The target was ribonuclease P protein component 1 from the TACK group.

Target sequence: MITQNNIFYHELICLQTKVVDSRIKNLVGLSGKVVMETKNMLYIDDGTKVRAVPKKVSVFEFILPSGSSIKLSGVSIVGRPESRLSKMR

Starting nanobody, numbered sequentially along the chain: DVQLVESGGGVVQPGGSLRLSCVASGYTVSGAYSGWYRQAPGKEREKVAHITIGGNTDYADSAKGRFTISRDESKNTVYLQMNSLRPEDTAAYYCRAAVIALLTAYWGQGTLVTVSS

The predicted pose of the binder on its target:
Amino acid sequence: MITQNNIFYHELICLQTKVVDSRIKNLVGLSGKVVMETKNMLYIDDGTKVRAVPKKVSVFEFILPSGSSIKLSGVSIVGRPESRLSKMR
Amino acid sequence: DVQLVESGGGVVQPGGSLRLSCVASGYTVSGAYSGWYRQAPGKEREKVAHITIGGNTDYADSAKGRFTISRDESKNTVYLQMNSLRPEDTAAYYCRAAVIALLTAYWGQGTLVTVSS
């Protein structure tokens, strides 16, 4: 179960998210479910299209299963979940 | 071109079972985030189940313990096994796929499920 305590090293697929800021301005406000994650990108399904959003130039808000939200700089989630775990050592 | 074709719907008594199939063409099911949705008359379409590209599953509360989503890559098909069916499960059931390589989500045309005594 994903929580605010493990989100940095948890896979982000299935989470509801919103792009709250980005250097790519037409992505700001994009809201949807994360359907795929790579090292550098989140793929967000907005209901009709899938958008590839660069992590390191964007800021995301995620809705946790608890119903609470967390805002994260995309730089902090660059990498695959297993790679992020080793960085936390 | 992408096509999703649902089948397996029908009329069944309460407590019965049905297996829905969604045959995909134009993409490989292993490259998509797939799901089943349903819409009862006069209601909004709601999530039933999803399966991630990696094979992890997620269910709406109303489906947990009774329904199972799966896929068969050799037949390029996504399934919804529905057990212990109830009258409130009566709806049109739709397959949906968010296809990563195409950056687009696609819907099937739907299959009807009626649960009545």
């Amino acid at each position: 179960m994903i929580t605010q305590n493990n989100i940095f090293y948890h896979e982000l697929i299935c989470l509801q998210t919103k792009v709250v800021d980005s250097r790519i301005k037409n992505l700001v406000g994009l809201s949807g479910k994360v359907v795929m994650e790579t090292k550098n990108m989140l793929y967000i399904d907005d209901g009709t299209k899938v958008r590839a959003v660069p992590k390191k130039v964007s800021v995301f808000e995620f809705i946790l299963p608890s119903g609470s939200s967390i805002k994260l700089s995309g730089v902090s989630i660059v990498g695959r979940p297993e790679s992020r775990l080793s960085k936390m050592r | 071109d992408v096509q999703l074709v649902e089948s397996g719907g029908g009329v069944v008594q309460p407590g019965g079972s049905l297996r829905l199939s969604c045959v995909a063409s134009g993409y490989t099911v292993s490259g998509a985030y797939s799901g089943w949705y349903r819409q009862a008359p006069g209601k909004e379409r709601e999530k039933v189940a999803h399966i991630t590209i990696g094979g992890n599953t997620d269910y709406a509360d109303s489906a947990k313990g009774r329904f199972t989503i799966s896929r068969d890559e050799s037949k390029n098909t996504v399934y919804l096994q529905m057990n212990s069916l109830r009258p409130e499960d009566t709806a049109a059931y739709y397959c949906r796929a968010a296809v990563i390589a195409l950056l687009t989500a696609y819907w099937g045309q739907g299959t009807l499920v009626t649960v009545s005594s």

All structures and changes in binding described here were computed, and none was measured.

## Step 1: Y33→I

The binder's Y33, in CDR1, rested against I13, C14, K33 and V35 of the target. With Y33→I, binding was predicted to be far poorer, and the starting sequence remained the working design. The variant could not be placed reliably, perhaps because a short, branched side chain could not cover the same surface as a ring.

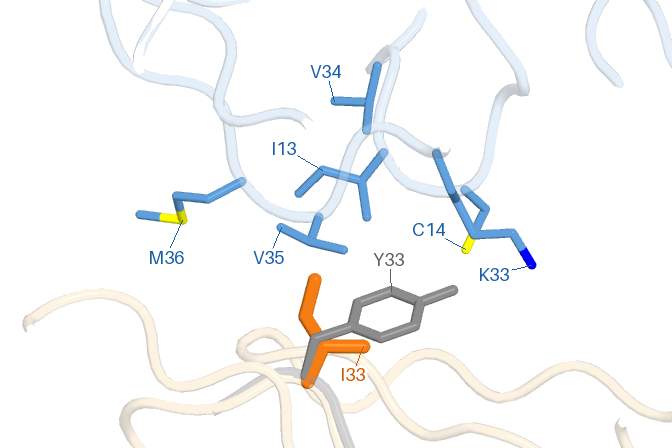
Y33→I superposed on the earlier pose, with the old side chain gray, the new one orange, and target residues including I13, C14, K33 and V35 blue. Each close-up shows one of several predicted models, with close polar atoms joined by dashes; the text counts only contacts that most of the models share.

## Step 2: R96→L

In the binder's CDR3, R96 formed a salt bridge with target D45 and a hydrogen bond to the backbone of target G47. What R96→L produced was much weaker predicted binding, and it was discarded. No dependable pose emerged, plausibly because a leucine side chain can make neither polar interaction.

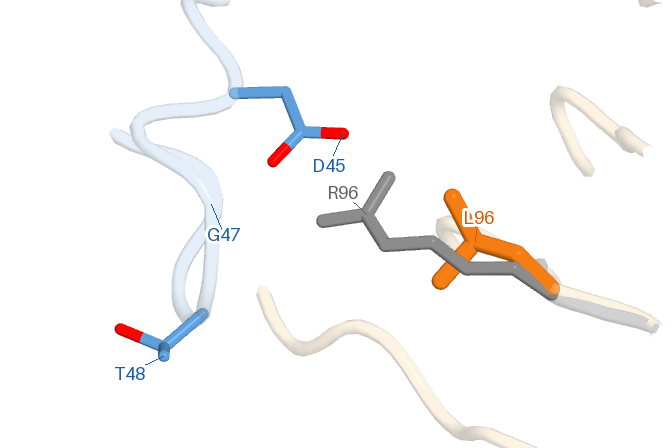
R96→L superposed on the earlier pose, beside target D45, G47 and T48.

## Step 3: Y33→N

Y33→N put a small amide in place of the ring covering target I13, C14, K33 and V35. It left the nanobody a far weaker predicted binder and was dropped. Its position on the target was uncertain, but asparagine was probably too short and polar for this largely nonpolar patch.

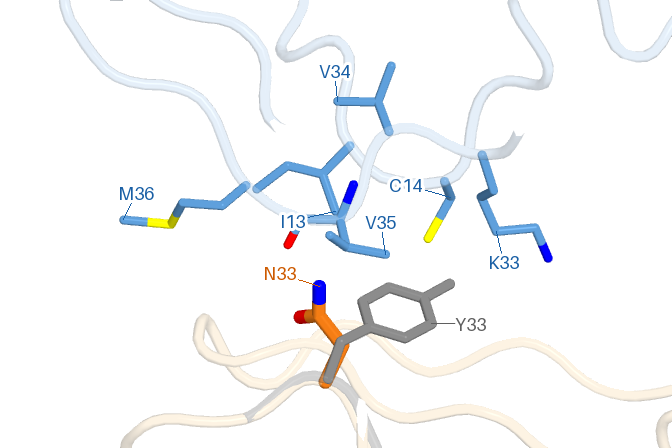
Y33→N superposed on the earlier pose, near target I13, C14, K33 and V35.

## Step 4: Y33→F

Y33→F removed only the hydroxyl from the ring on that same patch. With this mutation, binding was expected to be better, and it entered the working design. F33 kept all four contacts, and binder A98 now met target V35. The ring apparently supplied the useful packing, while the hydroxyl may have been costly to bury.

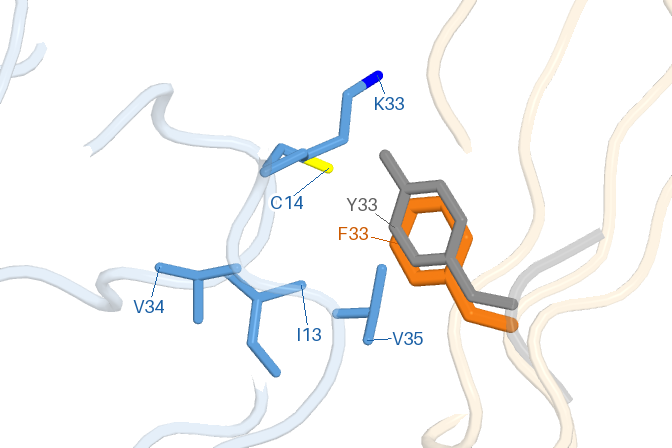
Y33→F with target I13, C14, K33, V34 and V35.

## Step 5: I53→V

I53→V shortened a CDR2 side chain that lay against target M36. The result was tighter predicted binding, and the mutation was carried forward. V53 still touched M36, and binder A105 gained packing against target T48. The smaller residue may have let the nanobody settle more favorably.

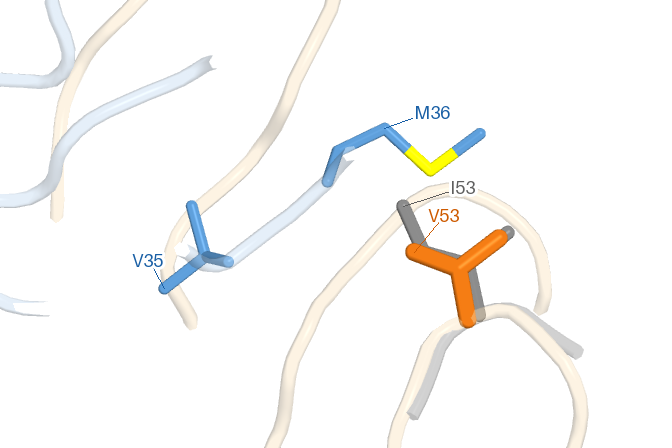
I53→V with target V35 and M36.

## Step 6: A105→S

A105→S added a hydroxyl to a CDR3 residue that touched target T48 and shared a backbone hydrogen bond with it. This made the nanobody a weaker predicted binder, so alanine stayed. S105 kept that bond and added others to target D45 and the T48 backbone, while binder R96 and A98 gained packing against target G47 and D45, respectively. These gains may not have repaid the lost alanine packing and the cost of stripping water from the hydroxyl.

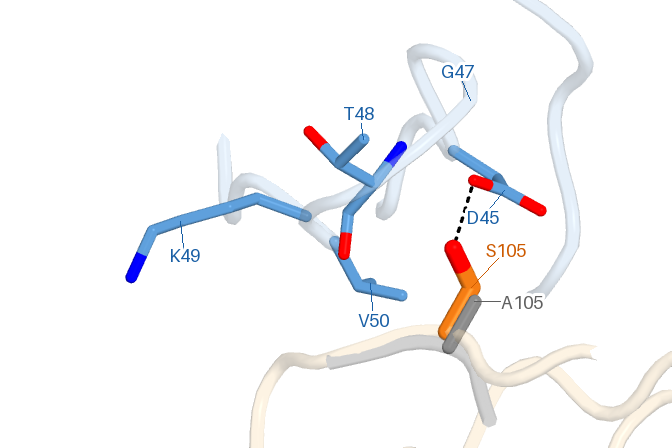
A105→S with target D45, G47, T48, K49 and V50.

## Step 7: R96→Y

R96→Y replaced the arginine that engaged target D45 and G47. Binding was predicted to be much poorer, and the mutation was rejected. No trustworthy complex was obtained. Tyrosine can donate a hydrogen bond, but it lacks the positive charge that D45 probably favored.

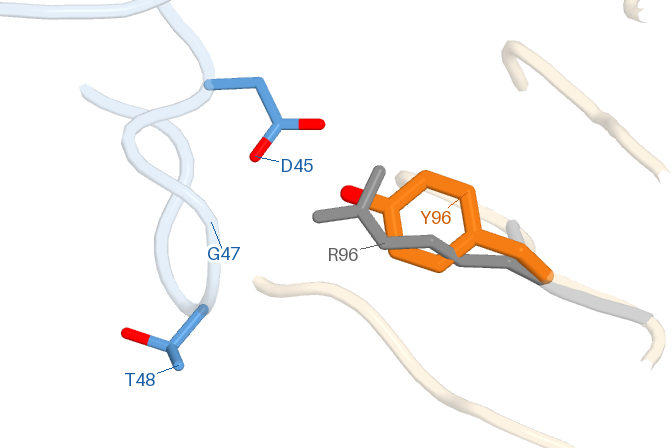
R96→Y superposed on the earlier pose, beside target D45, G47 and T48.

## Step 8: T104→N

T104→N altered a CDR3 residue that only grazed target T48, K49 and V50. It produced tighter computed binding and joined F33 and V53 in the working design. N104 remained just as peripheral, and binder A105 lost its packing against T48, so the contacts did not explain the gain.

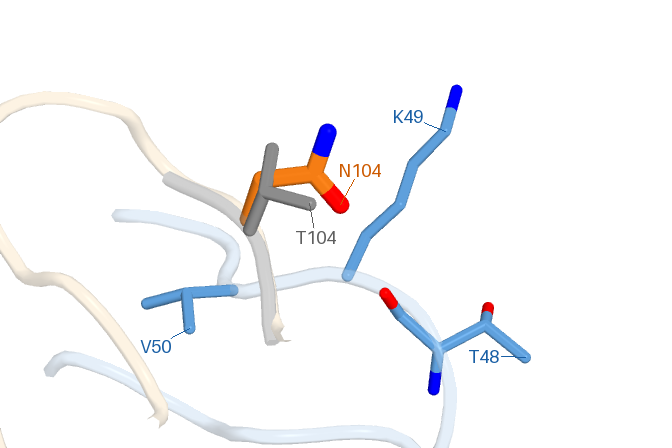
T104→N with target T48, K49 and V50.

## Step 9: F33→L

F33→L exchanged the ring spanning target I13, C14, K33 and V35 for an aliphatic side chain. It left a weaker binder in the prediction and was not kept. L33 reached only V35, suggesting that hydrophobicity was insufficient without the ring's breadth.

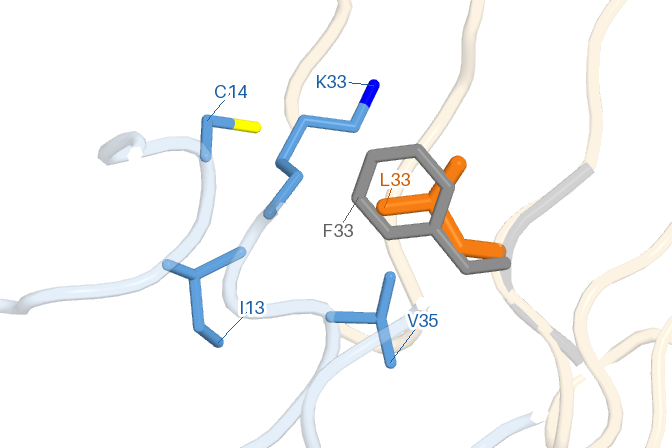
F33→L with target I13, C14, K33 and V35.

## Step 10: L103→M

The binder's L103, in CDR3, leaned on target Y43 and V50 and made a backbone hydrogen bond with V50. With L103→M, binding was expected to be poorer, and leucine was retained. Methionine preserved these contacts and also reached target R51 and A52. Its flexible chain may have cost more to immobilize than the added contacts returned.

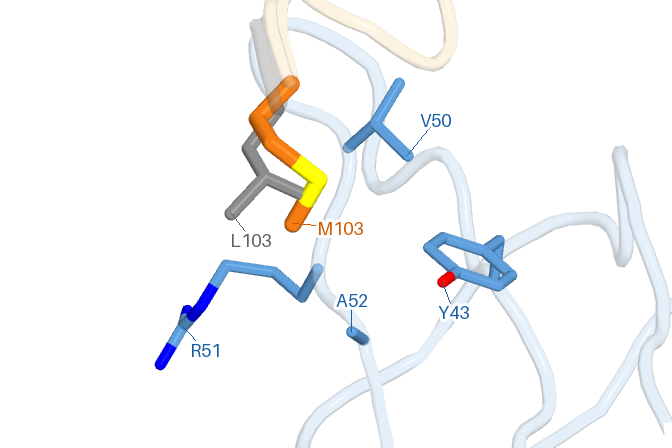
L103→M with target Y43, V50, R51 and A52.

## Step 11: L103→H

L103→H placed a polar ring where leucine met target Y43 and V50. What followed was weaker modelled binding, and the variant was set aside. H103 kept the backbone pairing and added a hydrogen bond to the V50 backbone, but lost the packing against both residues. Leucine's nonpolar fit seemed to be worth more.

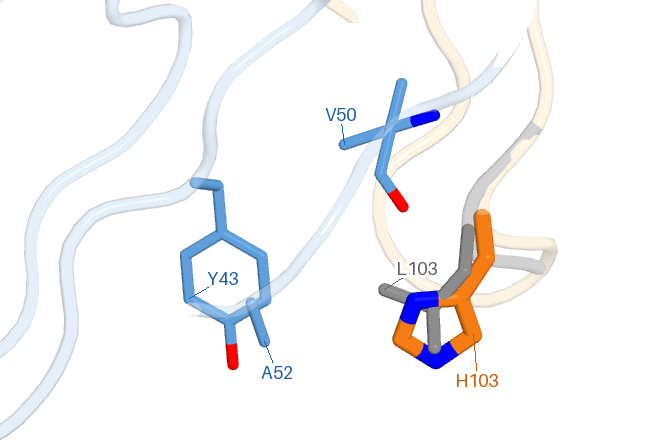
L103→H with target Y43, V50 and A52.

## Step 12: R96→Y

R96→Y recurred, now alongside binder N104, and removed the partner of target D45 and G47. It again left a far weaker predicted binder and was discarded. The pose was unresolved, suggesting that N104 had not relieved the dependence on arginine.

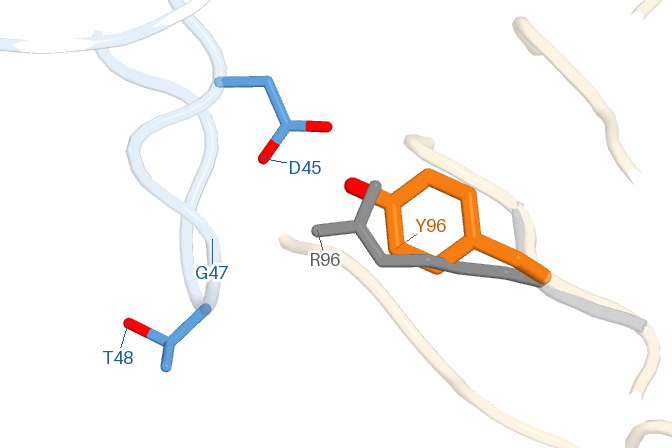
R96→Y overlaid on the earlier pose, with target D45, G47 and T48.

## Step 13: R96→W

R96→W substituted a bulky indole for the arginine bonded to target D45 and G47. Binding was computed to be far poorer, so arginine stayed. The variant found no convincing orientation, consistent with size being no substitute for charge.

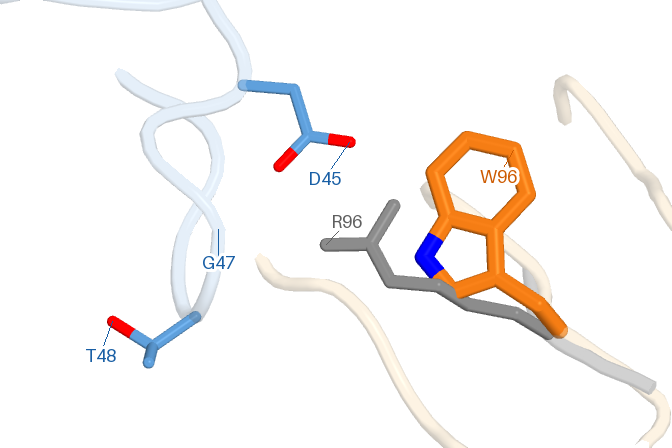
R96→W superposed on the earlier pose, beside target D45, G47 and T48.

## Step 14: I100→M

The binder's I100, in CDR3, nestled against target V35, M36 and Y43. I100→M produced weaker predicted binding and was not adopted. M100 held M36 and Y43 but lost V35, which isoleucine's branched shape probably helped it reach.

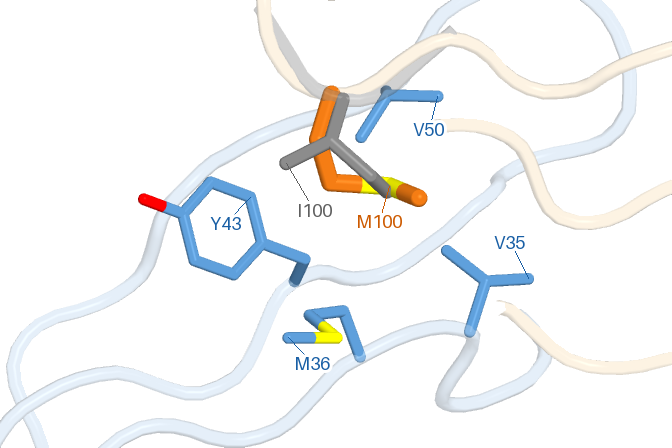
I100→M with target V35, M36, Y43 and V50.

## Step 15: R96→M

R96→M kept a long, flexible side chain but removed the group bonded to target D45 and G47. It made the nanobody a much weaker predicted binder and was rejected. No reliable pose was found, again pointing to arginine's charged tip as the important feature.

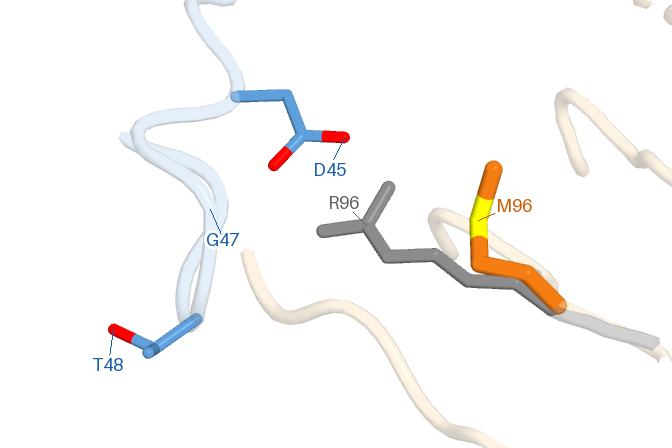
R96→M superposed on the earlier pose, beside target D45, G47 and T48.

## Step 16: I100→E

I100→E introduced a carboxylate where isoleucine touched target V35, M36 and Y43. Binding was expected to be far poorer, and the working design stood. The complex could not be modelled with confidence, but burying a charge on this hydrophobic surface was a likely penalty.

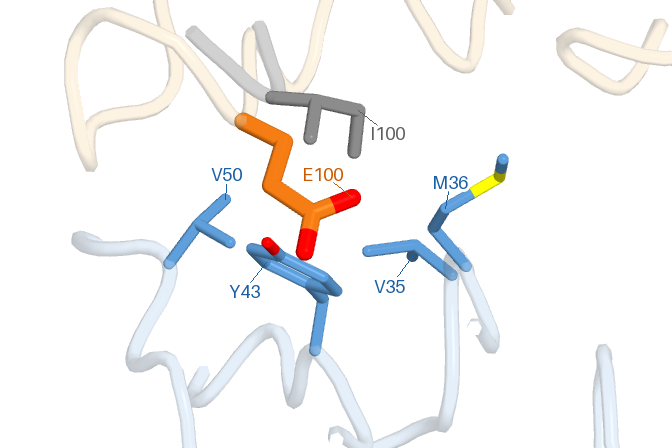
I100→E superposed on the earlier pose, near target V35, M36, Y43 and V50.

## Step 17: V99→I

V99→I enlarged a CDR3 residue that scarcely reached target V50. It produced essentially unaltered predicted binding, and valine was kept. I99 was equally marginal to the interface, which may explain the tolerance, although binder A105 lost its backbone hydrogen bond with target T48.

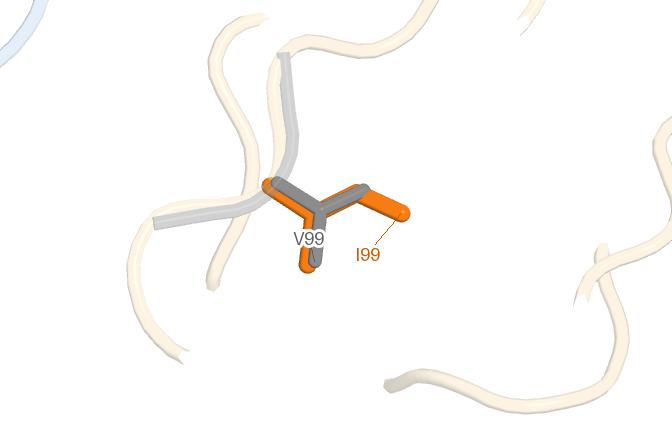
V99→I, with no target residue near enough to be drawn.

## Step 18: F33→W

F33→W enlarged the ring lying on target I13, C14, K33 and V35. It left a far weaker predicted binder and was dropped. W33 touched only V35, and binder A105 lost its backbone bond with target T48. The indole was probably too large to sit well and may have disturbed CDR3.

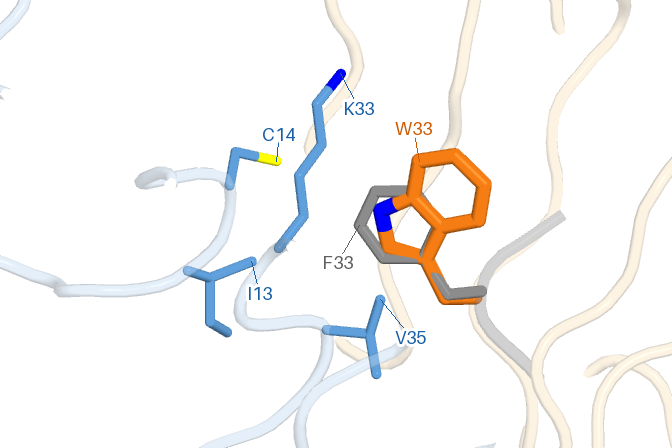
F33→W with target I13, C14, K33 and V35.

## The resulting design

The best design carried Y33→F/I53→V/T104→N. It was predicted to bind far better than the starting nanobody, with moderate confidence in the modelled interface.

Final sequence: DVQLVESGGGVVQPGGSLRLSCVASGYTVSGAFSGWYRQAPGKEREKVAHITVGGNTDYADSAKGRFTISRDESKNTVYLQMNSLRPEDTAAYYCRAAVIALLNAYWGQGTLVTVSS

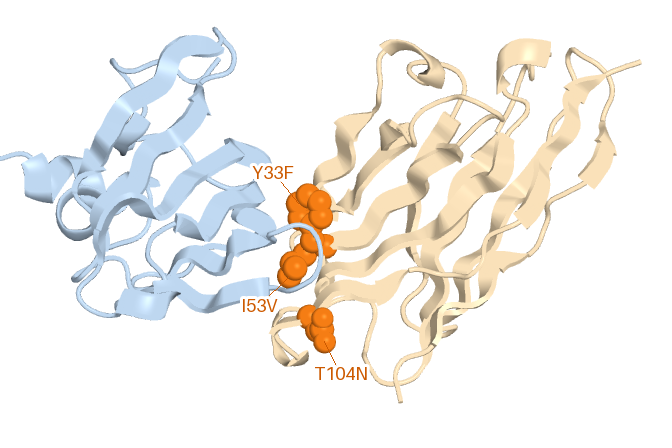
The final complex, with the target pale blue, the binder pale orange and the side chains of Y33→F/I53→V/T104→N as orange spheres.

The predictions favored well-fitted nonpolar side chains over the target's hydrophobic surface. The best tried were phenylalanine at binder position 33, against target I13, C14, K33 and V35; valine at 53, against M36; isoleucine at 100, against V35, M36 and Y43; and leucine at 103, against Y43 and V50. They also strongly favored arginine at binder position 96, paired with target D45 and the G47 backbone, while the backbones of binder L103 and A105 bonded to target V50 and T48. At the margin of the interface, asparagine was preferred at binder position 104 for no evident reason, and position 99 tolerated isoleucine.

In the binder, the predictions disfavored uncharged replacements at 96, nonaromatic or oversized residues at 33, a negative charge at 100, methionine at 100 or 103, histidine at 103 and serine at 105. Added contacts alone did not ensure better predicted binding, which appeared to depend more on matching the shape and polarity of each site.